Engineer: The binder covers a helix, a neighboring strand and a loop on the surface of a bacterial RNase H type-1 domain-containing protein.

The target sequence is: MPQPSEQQVETREAVPGKLILYTDGASRGNPGEAGAGFVVSDGSGRELFAGGRYLGQCTNNMAEYQALLLGLLEVKRLQATEVAIFLDSELIVRQLQGRYRVKDEKLKPLYQQALQYLAGFSGWRVQHVPRAQNARADELSNQAIDERL

The starting design, a minibinder, is: QEDKDEEEEYDYEEYNAADFFEQFMEILEQFADRAAYADDEERKEIIKEFMKFVKQRVEQSGVSPGQASALERLAEDYFEEALEKRRKKKKQ

The predicted pose of the binder on its target:
Amino acid sequence: MPQPSEQQVETREAVPGKLILYTDGASRGNPGEAGAGFVVSDGSGRELFAGGRYLGQCTNNMAEYQALLLGLLEVKRLQATEVAIFLDSELIVRQLQGRYRVKDEKLKPLYQQALQYLAGFSGWRVQHVPRAQNARADELSNQAIDERL
Amino acid sequence: QEDKDEEEEYDYEEYNAADFFEQFMEILEQFADRAAYADDEERKEIIKEFMKFVKQRVEQSGVSPGQASALERLAEDYFEEALEKRRKKKKQ
């Protein structure tokens, strides 16, 4: 059997990665000083990117949507074709799933932008996770506030 | 998480097809805009892209398989109507 290089031939047609995204938006008050946190991992659980951003003053739900949008941009920058998304806001999860209508006029543009980003993936899924299972993203969102990232 | 936009979390345990599409009409219109300016081959791909997005969202909405099929057909009808309107407008 020829063995010149496994990565030369067998990986040429590798399927672009399916990535996993955890996001969290935090605010100190509602509205209050807010931050976004997001973590991107591959299917094996290896962390590929972790980041945060200070959002200024916004509501809790606006911070959650902003964190989602920032995280999706990073997944797109990493050229994923599919994404599995996890956040601890059941409201936003259900809104993206089409189970809940978005009534808040301030959230509507963020919601529509999130759908626009999602439509660019060949596959996507969004799920709720308890806050305890979102600790890394939660830490990053609070750090972004504290450090003005 | 307590949210001061309290009205956001209610009234949507059940919805009909019109409510389902109202919530993403802007993205439907953006796909129709792209398709109206595309050549025939690009248009076919844009339509497939849109229908894939609809299918993925319908699958996560929790509706029955029969309701899912009906929503997908209706989404295609809404899209074709929006596209046809844009192509007629473009010719003026």

How do they meet?

Analyst: Binder helices 1 and 2 lie against the target's L115, A119 and W124, while a binder loop runs past the target's Y100. All structures and binding effects here come from prediction, not laboratory measurement.

Engineer: The first step swaps binder residues in helix 2: K52G, F53Y and R57G.

Analyst: Predicted binding is far weaker, with no reliable placement. F53 had filled the target's hydrophobic patch of L115, L118, A119 and W124, R57 hydrogen-bonded to its Y111, and K52 touched its S122. An added hydroxyl may suit that patch poorly, and glycines may loosen the helix.

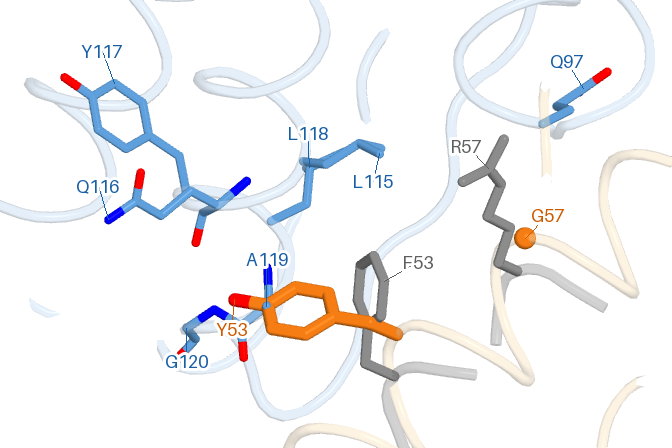
R57G and F53Y overlaid on the earlier pose near target Q97, L115, L118 and A119, with old side chains gray, new ones orange and target residues blue. Each close-up shows one of several predicted models, with close polar atoms joined by dashes; some don't hold up in repeat predictions, and the text doesn't count them.

Engineer: What about E8M in the loop and I27K in helix 1?

Analyst: The variant scores far below the start, and its position is uncertain. E8 had touched target L91, and I27 target L115 and Q116. A charge beside that leucine is plausibly costly, though neither swap is isolated.

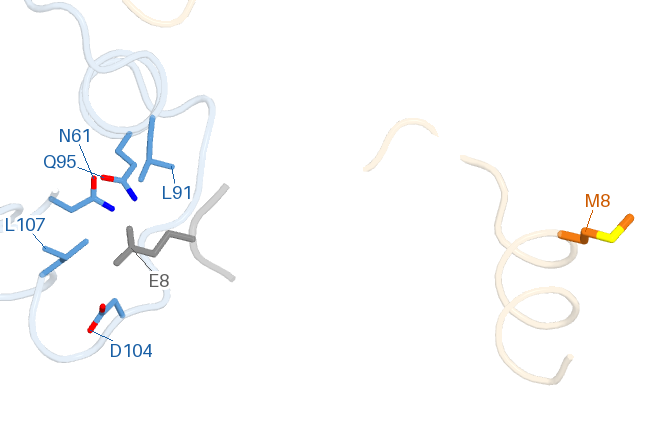
E8M overlaid on the earlier pose near target N61, L91 and D104.

Engineer: And E2L with F31I?

Analyst: The predicted effect is strongly negative. Loop residue E2 only grazed target N30, whereas F31 in helix 1 rested on target A119. Neither replacement keeps a steady contact, so isoleucine may lack the ring's reach.

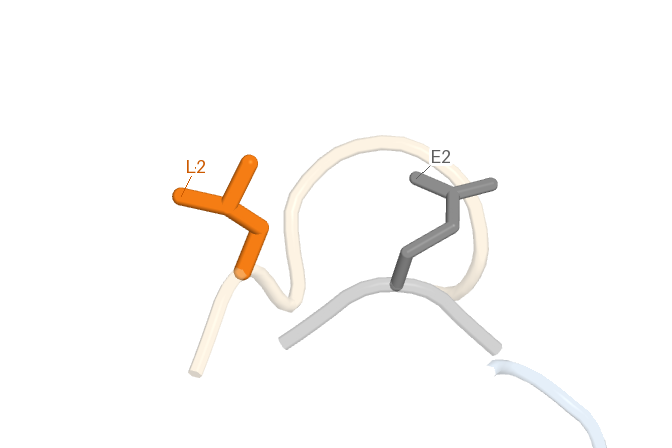
E2L with the old binder overlaid on the new pose, and no target residue close enough to draw.

Engineer: Next come I27M, Q56V and Q60W.

Analyst: This is predicted to bind far worse, without a dependable pose. Besides changing I27's contact with the target helix, it removes helix 2 glutamines that hydrogen-bonded to the target backbone: Q56 at S122, Q60 at W124 and V126. Tryptophan probably cannot reproduce Q60's bonding.

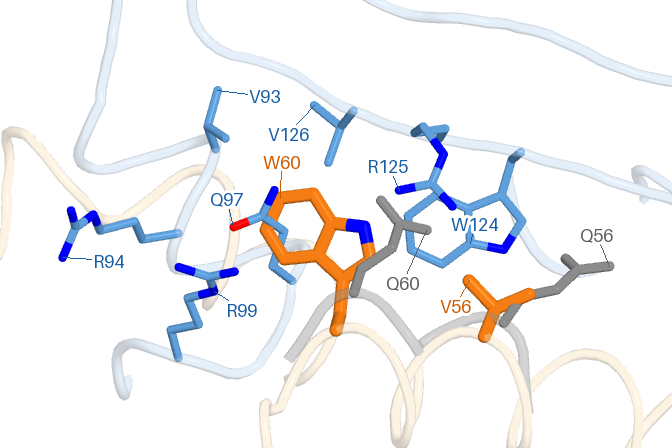
Q60W and Q56V overlaid on the earlier pose near target Q97, W124, R125 and V126.

Engineer: What do E49Q and Q56I do?

Analyst: Predicted affinity increases, and this becomes the current lead. In helix 2, Q49 turns a faint contact into a hydrogen bond with target A119's backbone, which an amide can donate and a carboxylate cannot. I56 gives up glutamine's hydrogen bonds but sets a hydrophobic side chain against target W124. Either could help.

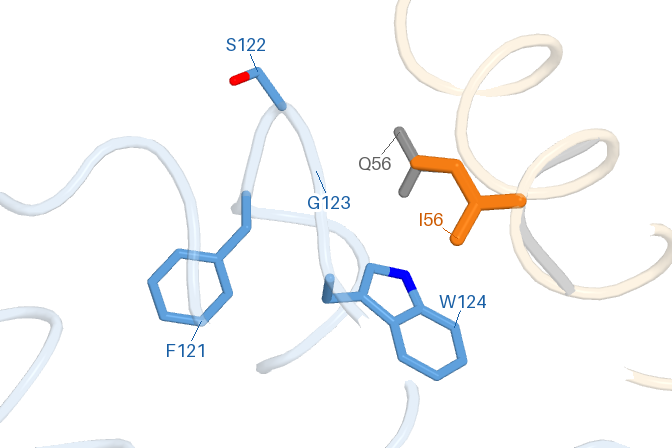
Q56I beside target S122, G123 and W124.

Engineer: Then K4R and K52N?

Analyst: The pair scores above the current lead and is carried forward. N52 hydrogen-bonds to target S122's backbone, where lysine merely leaned on that residue. In the loop, R4 replaces a free lysine and approaches the like-charged target R131, so N52 seems the likelier contributor.

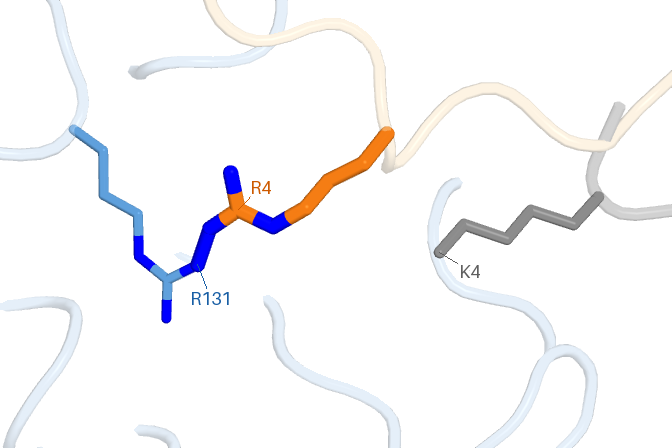
K4R near target R131, with the old binder overlaid on the new pose.

Engineer: How do Y15M and R57F fare?

Analyst: Predicted binding is weaker. The pose shifts, and M15 lies along target G98 to R101, where tyrosine only brushed R99. F57 still touches target W124 but loses arginine's hydrogen bonds to target Y111 and the backbone of Q95 and L96, which may outweigh the new contacts.

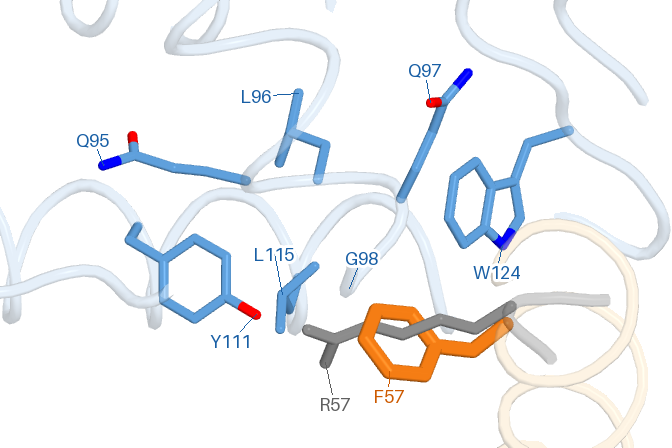
R57F among target Q95, L96, Y111 and W124.

Engineer: Suppose the swaps are E6D, E8V and G62Y.

Analyst: Predicted affinity decreases. These loop positions had little contact before. Now D6 meets target L91, Y62 meets target R99, and V8 skims target Y100 instead of D104. The contacts don't explain the decline.

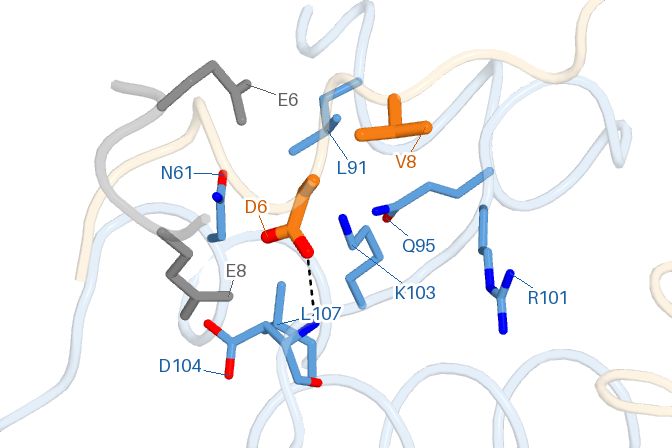
E8V and E6D near target L91, K103 and D104, with the old binder overlaid on the new pose.

Engineer: What about R4E and Y10L?

Analyst: Predicted binding is about level, so the current lead stays. The like-charge pairing with target R131 disappears, and position 10 trades target Y100 for R101 and a backbone bond to R99. As the pose shifts, binder E8 gains a salt bridge to target R101 while binder D19 and Q23 lose contacts there, perhaps cancelling out.

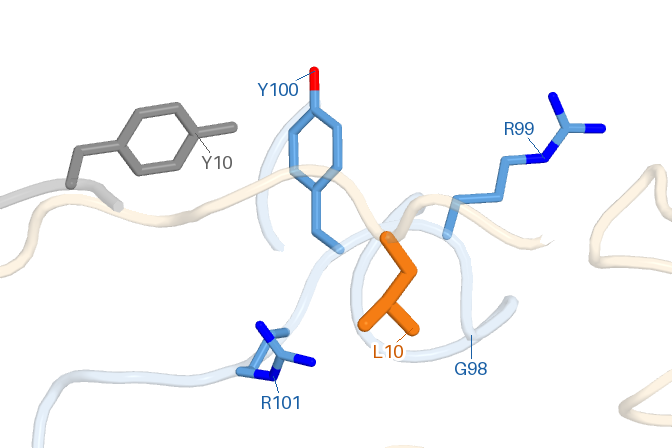
Y10L near target R99, Y100 and R101, with the old binder overlaid on the new pose.

Engineer: Now take Q23Y, Q49M and Q60F.

Analyst: The design scores far below the current lead. These glutamines had hydrogen-bonded to the target: Q23 of helix 1 to Y111, Q49 to A119, and Q60 to W124 and V126. Their replacements make contact without those bonds, and the shifted binder parts its I27 from target L115. Bulk seems a poor substitute for polar anchoring.

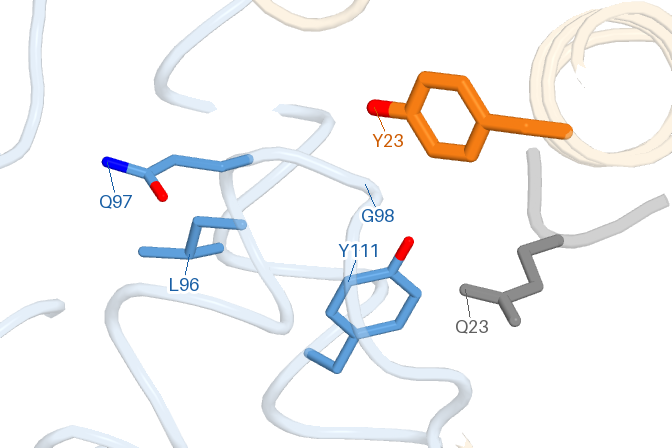
Q23Y near target G98 and Y111, with the old binder overlaid on the new pose.

Engineer: And R4F with R57N?

Analyst: The effect is predicted to be sharply negative. F4 leaves target R131 and finds no steady partner. N57 only grazes target L96, Q97, L115 and W124, apparently too short to make arginine's hydrogen bonds.

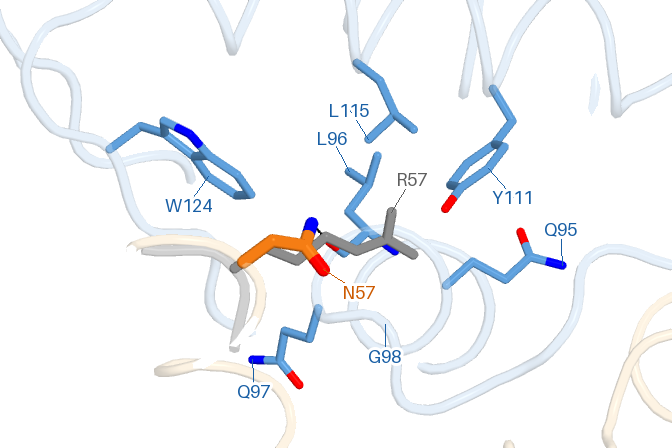
R57N among target L96, Q97, Y111, L115 and W124.

Engineer: How about F20A and F31W in helix 1?

Analyst: They are predicted to bind worse. Position 20 stays marginal near target G98, and W31 still rests on target A119. The pose shifts, however, and binder Q23 and Q49 lose hydrogen bonds to the target helix. The larger ring, or the space left by F20, may be responsible.

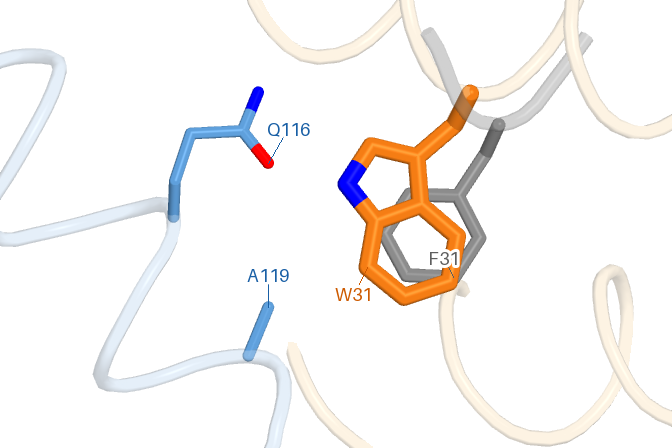
F31W beside target Q116 and A119.

Engineer: What happens with E8Q and F24R?

Analyst: Predicted affinity is essentially unchanged, and neither is kept. Q8 exchanges a faint touch on target D104 for a hydrogen bond to target N61. Position 24 in helix 1, previously clear of the target, just reaches its Q112 and L115. Both appear peripheral.

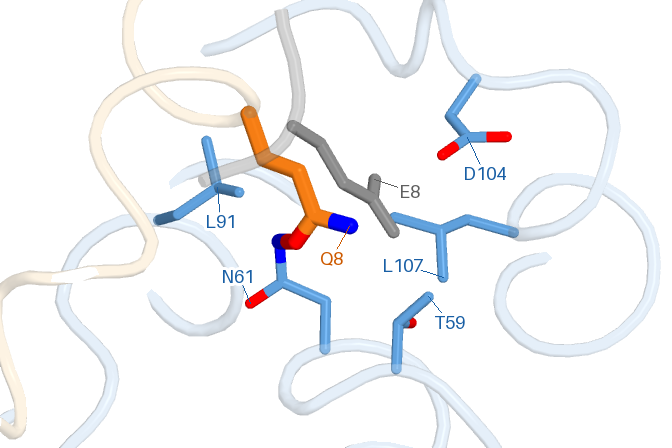
E8Q near target N61, L91 and D104.

Engineer: Then E22R with R57N?

Analyst: Predicted binding is much weaker. In helix 1, R22 brings positive charge near target R101, where glutamate had no steady contact. N57 retains only target W124. Since both variants carrying R57N fall steeply, losing that arginine is the likely common cause.

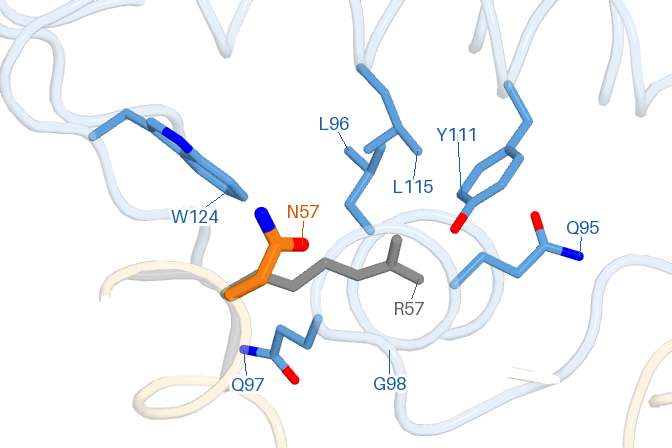
R57N near target Q95, L96, Y111 and W124.

Engineer: And D11Y with D19W?

Analyst: The variant scores about even with the current lead, which stays. Loop position 11 remains at the fringe of target R101. In helix 1, W19 gives up the salt bridge to that arginine and touches target G98, suggesting the bridge is replaceable.

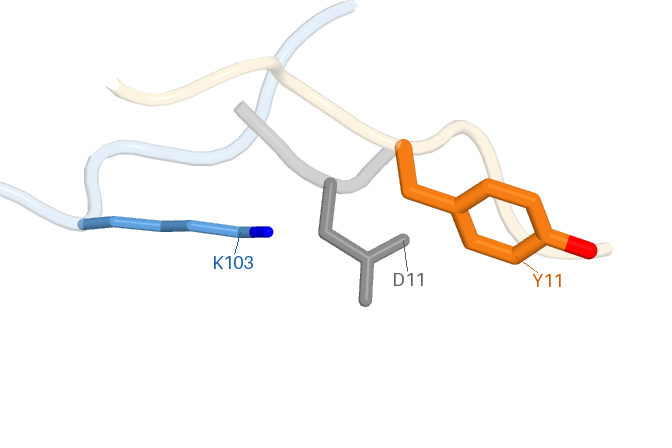
D11Y near target K103, with the old binder overlaid on the new pose.

Engineer: What about E14A, Y15M and I27V?

Analyst: The predicted effect is positive, and all are kept. Positions 14 and 15 lose their faint contact with target R99, while the smaller V27 still meets target L115 and Q116. In the shifted pose, binder D3 hydrogen-bonds to target N61, and binder E6 to target K103's backbone. That repositioning may explain the gain, but no swap is isolated.

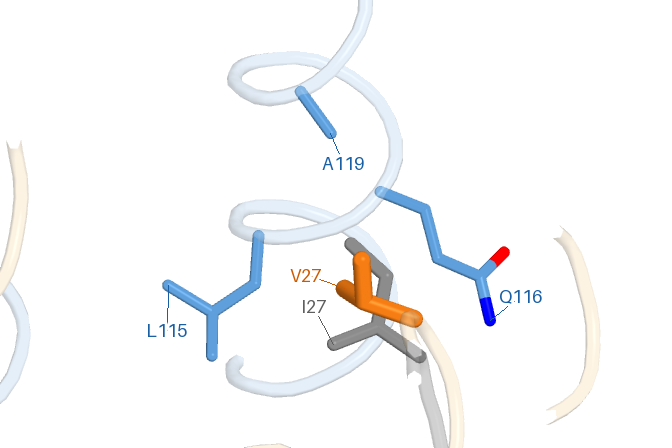
I27V beside target L115, Q116 and A119.

Engineer: Which design is best overall?

Analyst: That one, carrying K4R, E14A, Y15M, I27V, E49Q, K52N and Q56I. It is predicted to bind far better than the start, with a confidently modelled interface.

Its sequence is: QEDRDEEEEYDYEAMNAADFFEQFMEVLEQFADRAAYADDEERKEIIKQFMNFVKIRVEQSGVSPGQASALERLAEDYFEEALEKRRKKKKQ

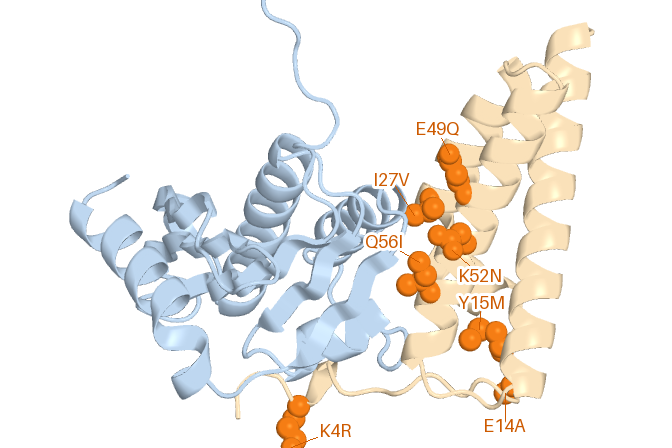
The whole final complex, target pale blue and binder pale orange, with side chains that differ from the start as orange spheres.

Engineer: So what does this target want from a binder?

Analyst: The predictions favor hydrophobic side chains over its L115, A119 and W124, supplied by binder V27, F31, F53 and I56. Around them, they favor hydrogen-bond donors: binder R57 reaching target Y111 and the L96 backbone, and the amides of binder N52 and Q60 meeting the target backbone at S122, W124 and V126. Acidic binder residues E8, D19 and E22 complement target R101, though the loop and D19 tolerate some change.

Because the swaps come in groups, the cautions are inferences. The predictions argue most consistently against replacing binder R57 or putting an aromatic ring at position 60, and more tentatively against a charge at 27 or exchanging the phenylalanines at 31 and 53.